The starting design was an 87-residue minibinder against a RusA-like resolvase, possibly a single domain of that protein.

Target sequence: MIVMQKFVVPGEPVSKARHRVGRRNGRIVTYSDPKMVAAEKAVAAAYRKAAVPGPPLDVPVMLLARFYCETRRRKDLDNLLKLVSDALNGVAYVDDAQVEKIAAEVHRGDPNPRSEVWVIPLADPEPNAEEAAAA

Starting binder sequence: QSSLADMVDDIIEVLKKRLEKSGDKSTEKKIKKIKKMIGQIVLLLIDFGQEPEEFPNLSKKIEQFMTLEEAKKLAKKIAKEQEKKNQ

Here is the predicted structure of the unmutated complex.
């Protein structure tokens, strides 16, 4: 029985930029920023390290985040949250449409940059490997 | 600025309802899971600067299984276990 999963992603929080557009062989293509890809992998890895092993949640969830940025430059909170939400898609939950409640805050000028994240199921998950293996 | 504190009431209401469903029929194994659930709920409150005493209906439900002091102690134990996993 899982009530929530809290985990911490070390490092400066990264914003999810909109898709970058470039050209290849005269065609317009989109591509992902390597910094964003690495940051998403770090979020997923931190979740997997902290979480009870099992399949992604398939119930509605609430996502909470508290971001600690070392920079005092304004980073848009919604872009910080988007990176975390997208990184957990197919990892913490099957589909990010399951995120029915979301809240976040950002603190700037903090000497210990990190993201604190909570994934909270809004209903009891189906019995699965989490319950069987959680010993 | 989103107010995470304003959302604590909503979060606690959801978790209280899940706790009520879990606690209506008990084997020893289910009681152990319910106690862990209580510890995680209290840990959430601590993470947001709150205490279970601020939520009377939740506290009544918790006290069917353990004292509030036992629940706080369990929450601290869970926090230490989570710190190890997050390293």
């Amino acid at each position: 029985m899982i009530v929530m999963q809290k985990f911490v992603v070390p490092g400066e929080p990264v914003s999810k930029a909109r898709h970058r557009v470039g050209r290849r062989n005269g065609r317009i293509v989109t591509y992902s920023d390597p910094k964003m890809v690495a940051a998403e992998k770090a979020v997923a890895a931190a979740y997997r390290k902290a979480a009870v092993p099992g399949p992604p949640l398939d119930v509605p969830v609430m996502l909470l985040a508290r971001f600690y940025c070392e920079t005092r430059r304004r980073k848009d909170l919604d872009n910080l949250l988007k990176l975390v939400s997208d990184a957990l898609n197919g990892v913490a939950y099957v589909d990010d449409a399951q995120v029915e409640k979301i809240a976040a805050e950002v603190h700037r000028g903090d000497p210990n940059p990190r993201s604190e994240v909570w994934v909270i199921p809004l209903a009891d998950p189906e019995p699965n490997a989490e319950e069987a293996a959680a010993a | 600025q989103s107010s995470l504190a304003d959302m604590v009431d909503d979060i606690i209401e959801v978790l209280k309802k899940r706790l009520e469903k879990s606690g209506d029929k008990s084997t020893e194994k289910k009681i152990k899971k319910i106690k862990k659930m209580i510890g995680q709920i209290v840990l959430l409150l601590i993470d947001f600067g709150q205490e279970p005493e601020e939520f009377p209906n939740l506290s009544k439900k918790i006290e069917q299984f353990m004292t509030l002091e036992e629940a706080k102690k369990l929450a601290k134990k869970i926090a230490k276990e989570q710190e190890k996993k997050n390293q």

The binder laid two helices against the target's sheet and neighboring loops. From helix 1, L4, M7 and I11 covered a patch including target M62, L64 and A103, while R18 reached target D124 and the nearby backbone. From helix 2, L44 and F48 rested on target W118, and D47 paired with target K6. The binder's C-terminal end touched target K49 and A50. All structures and binding outcomes here were computed, not measured.

## Trial 1: position 40

With Q to E at position 40, the variant was expected to bind about as tightly as the parent sequence, the best design so far. Both side chains, similar in size and shape, lay against target V3 from helix 2, and the added charge found no partner. The substitution was not kept.

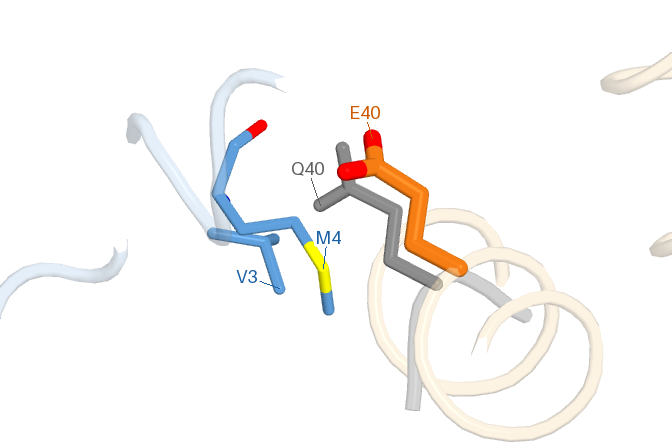
Q to E at position 40 near target V3 and M4, with the old side chain gray, the new one orange and target residues blue. The close-ups each come from a single predicted structure, whose polar contacts are dashed; the text follows the consensus of the predictions, so the two can differ.

## Trial 2: positions 2 and 44

S to P at position 2, together with L to F at position 44, yielded a tighter predicted binder. F44 kept the leucine's contacts with target M4 and W118 and also reached L64, so the larger ring plausibly filled this hydrophobic patch better. Position 2 only grazed the target, at E105 before and A103 after. Neither substitution was tested alone, and both were carried forward.

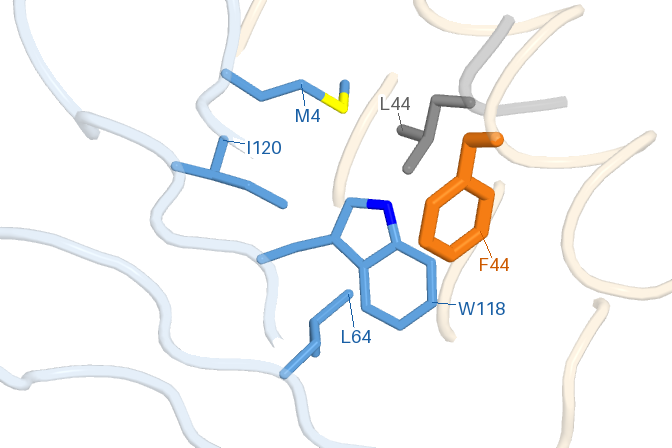
L to F at position 44, with target M4, L64, W118 and I120.

## Trial 3: position 15

L to E at position 15 brought a large loss in predicted affinity. L15, in helix 1, had packed against target V3, whereas the variant could not be placed on the target reliably. Forcing a carboxylate into a nonpolar spot was a likely cause, though disruption of the binder's own fold was also possible.

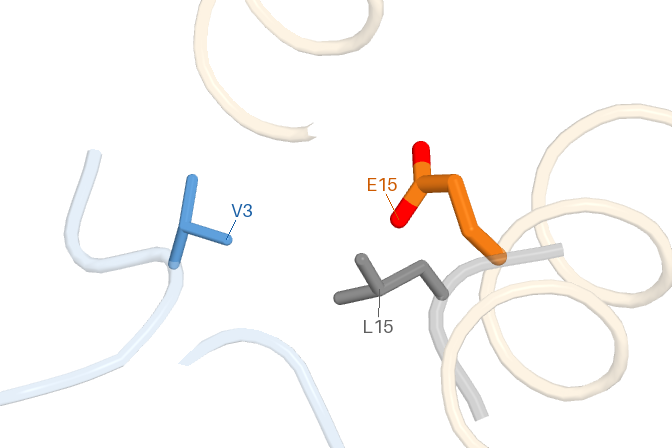
L to E at position 15 beside target V3, with the variant laid onto the parent's pose.

## Trial 4: position 7

For M to K at position 7, the prediction was weaker binding than the parent sequence. Both residues touched target A103, so the contacts alone did not explain the drop. Lysine has a similar reach to methionine, but its charged tip may have been costly to shield from water there.

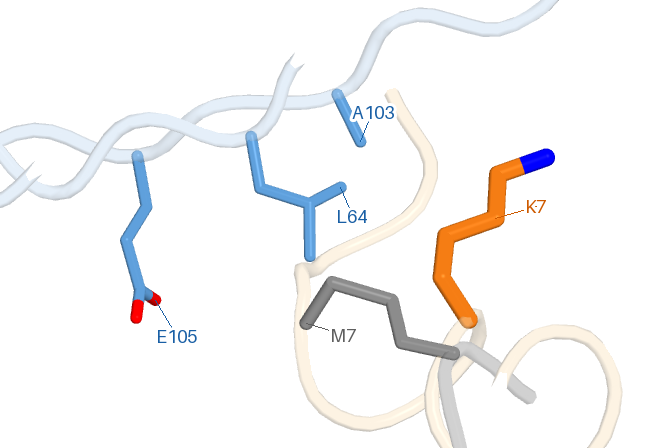
M to K at position 7, with target L64, A103 and E105.

## Trial 5: position 2

P to I at position 2 shifted predicted binding unfavorably. Proline had brushed target A103, and isoleucine brushed A103 and A104, while binder R18 lost its contact with target A123. These small differences offered no clear explanation, although proline may have helped organize the start of helix 1.

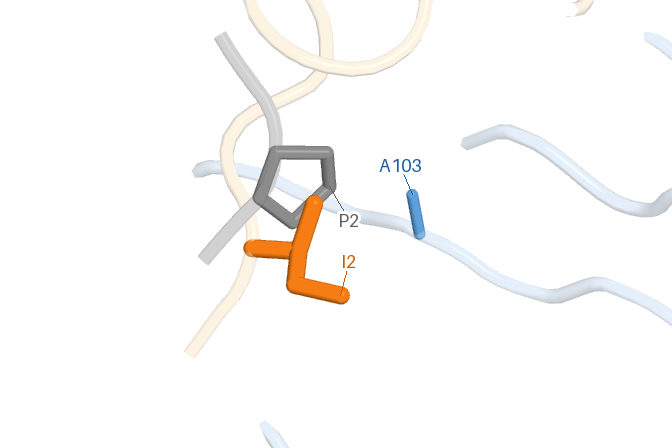
P to I at position 2, beside target A103.

## Trial 6: position 18

The variant with R to E at position 18 was expected to bind more weakly than the parent sequence. R18 had hydrogen-bonded to the backbone of target I2, V3 and P121, packed along P121 to A123, and formed a salt bridge with D124. E18 merely rested on I2 and put a negative charge near D124. Glutamate cannot donate hydrogen bonds to backbone carbonyls, which, along with the repulsion, probably accounted for the loss.

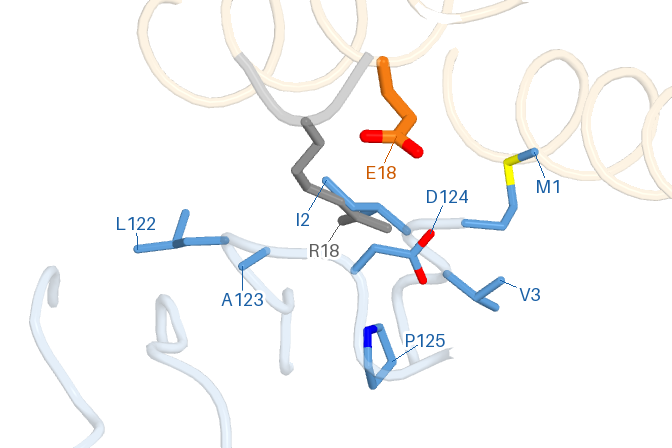
R to E at position 18, with target I2, V3, L122, A123 and D124.

## Trial 7: positions 18 and 44

Combining R to K at position 18 with F to L at position 44 gave a looser predicted binder. Lysine preserved the charge but retained only the hydrogen bond to the backbone of target P121, lacking arginine's broad, multi-donor head. L44 still touched target M4 and W118 but no longer reached L64. Either substitution could have been responsible, and neither was kept.

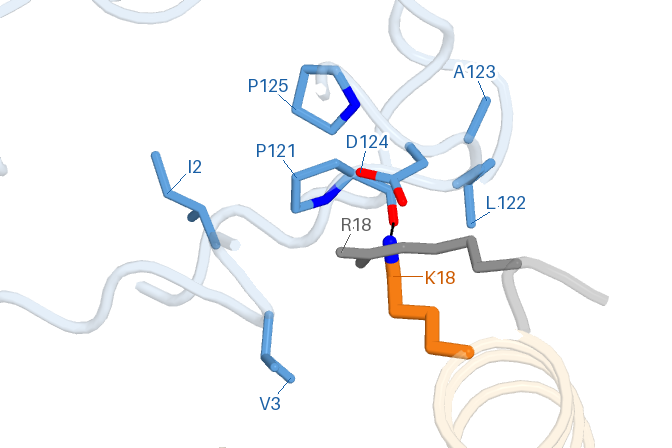
R to K at position 18, with target I2, V3, P121 and D124.

## Trial 8: positions 41 and 48

I to V at position 41, paired with F to Y at position 48, produced a gain in predicted affinity. Y48 packed against target R66 and W118 as phenylalanine had, adding a hydrogen bond to E105 and a backbone hydrogen bond with R66. V41 skimmed target M4, where isoleucine had made no lasting contact. The new polar bonds offered a plausible reason, but the two effects could not be separated. Both substitutions entered the parent sequence.

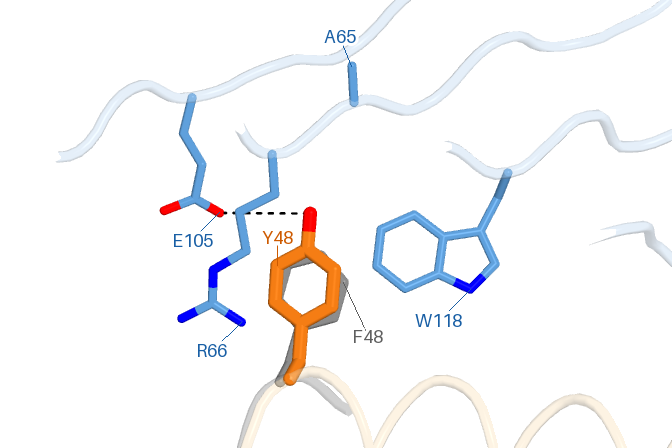
F to Y at position 48, with target R66, E105 and W118.

## Trial 9: position 33

With K to V at position 33, binding was predicted to be much weaker. K33, in helix 2, had lain against target M1 and formed a salt bridge with D124, and valine kept only the M1 contact. Binder K36 also lost a hydrogen bond to the backbone of M1, and binder L15 came away from target V3. The lysine's charge therefore seemed to help secure this end of the interface.

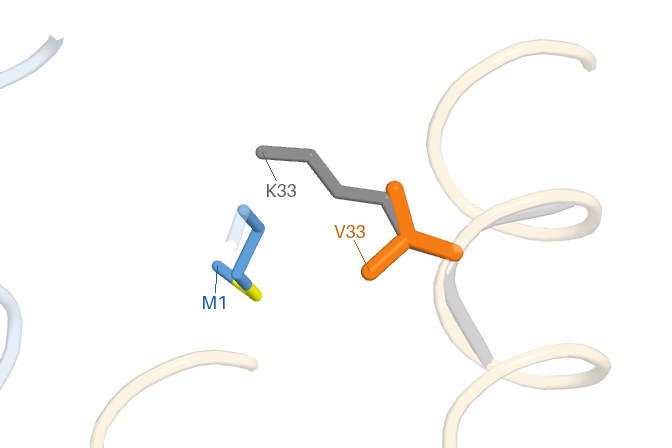
K to V at position 33 beside target M1, with the old binder laid onto the new pose.

## Trial 10: position 10

D to S at position 10 left predicted binding roughly where it was. The aspartate had only lightly touched target M62 and K101, and serine still grazed M62. So marginal a contact apparently mattered little, and D10 stayed.

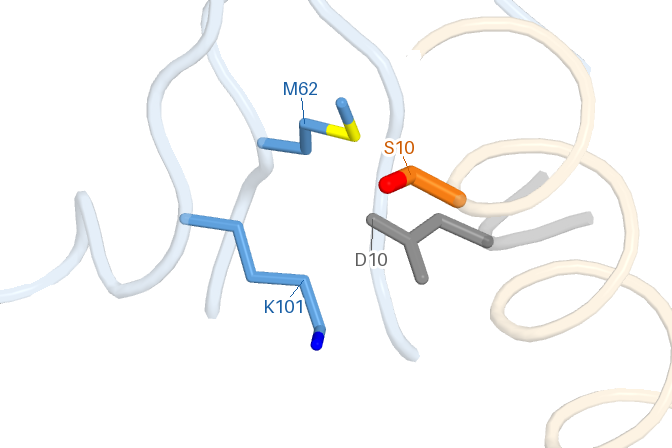
D to S at position 10, with target M62 and K101.

## Trial 11: position 48

Y to N at position 48 was expected to make the binder hold the target more tightly. Asparagine gave up the tyrosine's contacts with target W118 and E105, but packed against R66 and hydrogen-bonded to it. The ring was evidently dispensable, and a compact polar group may have suited this charged edge of the site better. N48 was carried forward.

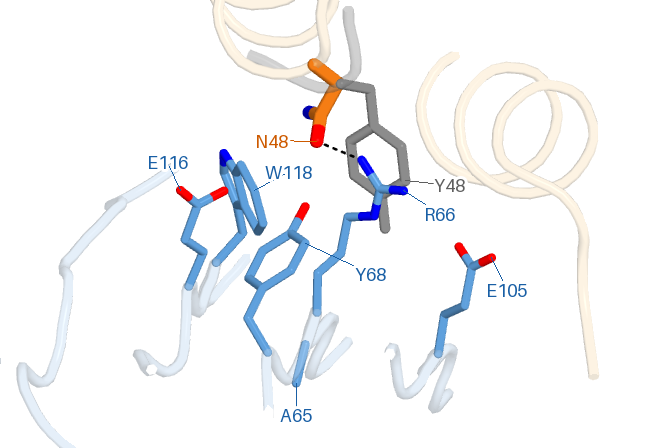
Y to N at position 48, with target R66, E105 and W118.

## Trial 12: positions 7 and 40

M to L at position 7 plus Q to E at position 40 yielded a far looser predicted binder. By this stage M7 spanned target L64, R66, A103, A104 and E105, whereas the shorter, branched leucine reached only A103. E40 kept target V3 but lost M4, and binder K33 lost its salt bridge to target D124. Since E40 had been neutral in trial 1, leucine was the likelier cause, though the parent sequence had changed in between.

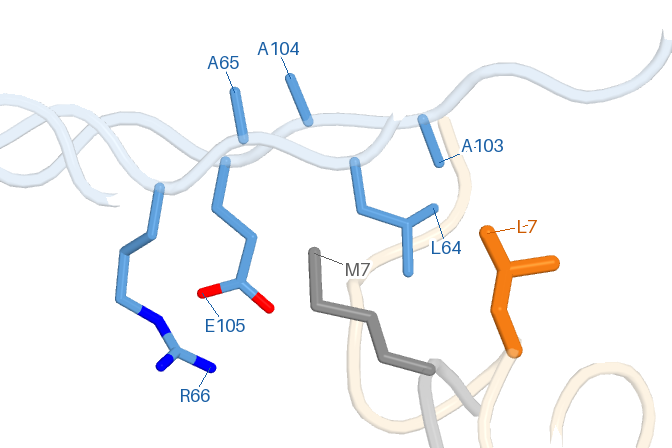
M to L at position 7, with target L64, R66 and A103 to E105.

## Trial 13: positions 7 and 44

M to L at position 7, this time with F to Y at position 44, led to a steep fall in predicted affinity. No dependable binding arrangement emerged, so new contacts could not be read. Leucine may again have failed to match methionine's reach, and the tyrosine hydroxyl may have fitted poorly where F44 had met target L64 and W118. The parent sequence stood.

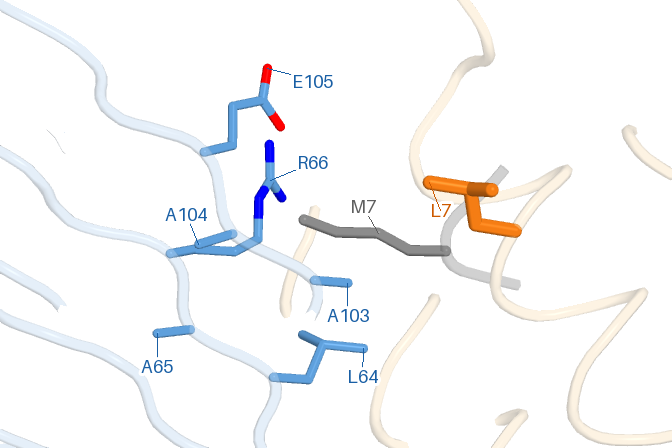
M to L at position 7 near target L64, R66 and A103 to E105, with the variant laid onto the parent's pose.

## Trial 14: position 85

For K to R at position 85, the prediction was improved binding. In helix 4, lysine had made only glancing contact with target K49 and V52. Arginine settled against V52 and hydrogen-bonded to the backbone of A50, suggesting that its longer reach and extra donors helped fasten the binder's tail. R85 joined the parent sequence.

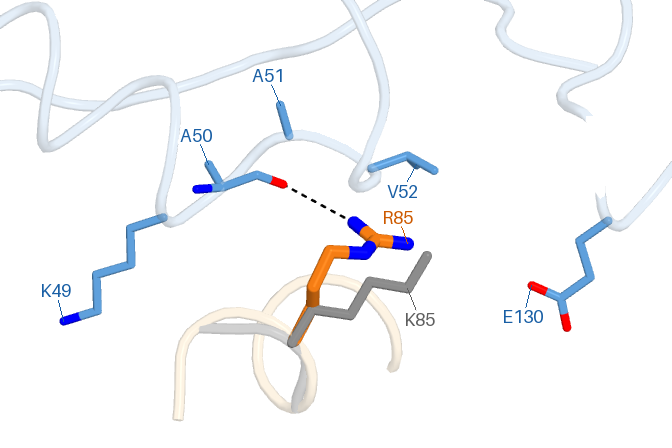
K to R at position 85, with target K49, A50, A51 and V52.

## Trial 15: position 18

R to E at position 18, placed in this later parent sequence, shifted predicted binding sharply for the worse. The three backbone hydrogen bonds and the salt bridge vanished again, leaving glutamate against target M1 and close to the like charge of D124. This time the binder also moved, and its M7 lost target R66 and A104. The arginine thus appeared to help position the whole helix.

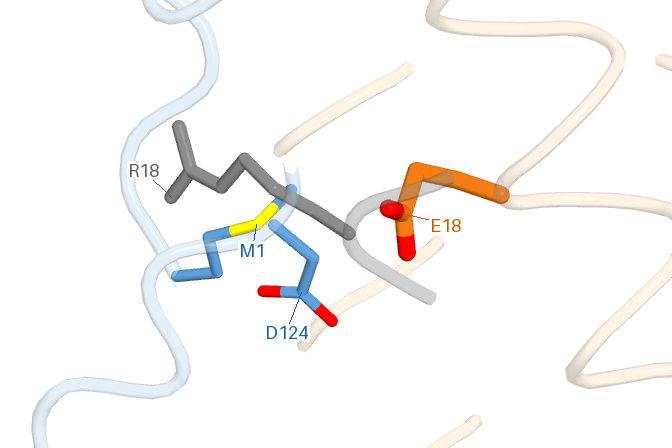
R to E at position 18 with target M1 and D124, the old binder laid onto the new pose.

## Trial 16: position 86

With N to Y at position 86, the variant was expected to bind about as well as the parent sequence. Asparagine had packed against target A50 and hydrogen-bonded to its backbone. Tyrosine lost that bond but covered both K49 and A50, perhaps an even trade. N86 was retained.

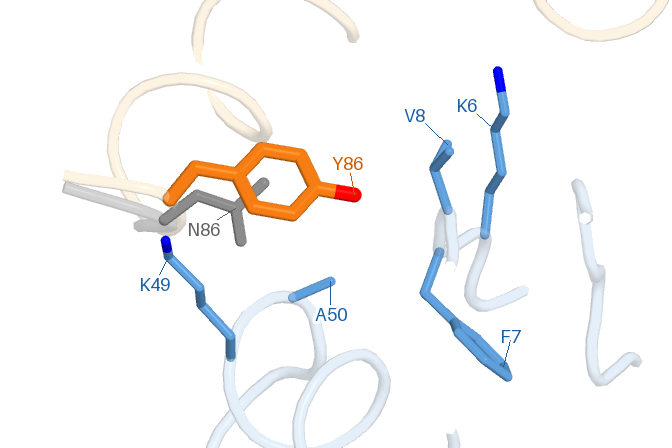
N to Y at position 86, with target K49 and A50.

## The final design and what the target favored

The best design came from trial 14 and differed from the start by carrying P2, V41, F44, N48 and R85. It was predicted to bind far better than the starting design, with a confidently modelled interface.

Final binder sequence: QPSLADMVDDIIEVLKKRLEKSGDKSTEKKIKKIKKMIGQVVLFLIDNGQEPEEFPNLSKKIEQFMTLEEAKKLAKKIAKEQEKRNQ

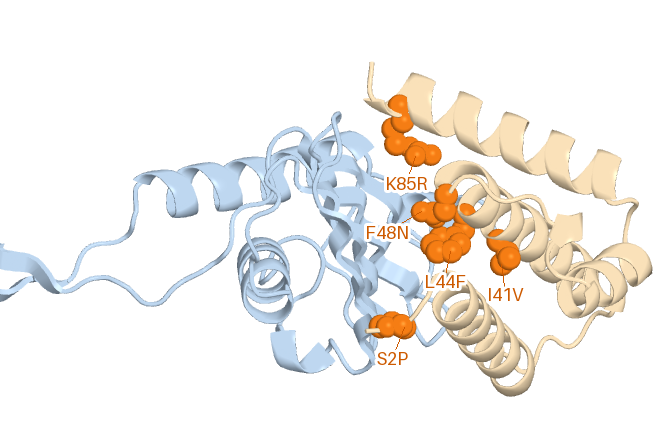
The final complex, with the target pale blue, the binder pale orange and side chains that differ from the start as orange spheres.

The predictions favored a hydrophobic center held by well-placed polar contacts. In the center, that meant a long, flexible methionine at binder position 7 across target L64 and A103, leucine at 15 against V3, and probably phenylalanine at 44 against L64 and W118. Around it, they favored arginine at 18 for target D124 and the neighboring backbone, lysine at 33 also facing D124, a small hydrogen-bonding residue at 48 for R66, and arginine at 85 for the backbone of A50. Proline was preferred over isoleucine at 2, while positions 10, 40 and 86 each tolerated the one alternative tested alone.

The predictions argued against a negative charge near target D124, removing the positive charge at binder position 33, and introducing glutamate at 15 or lysine at 7. Conservative swaps also deserved caution: leucine at 7, lysine at 18 and tyrosine at 44, though tested only in pairs, appeared solely in variants predicted to bind more weakly.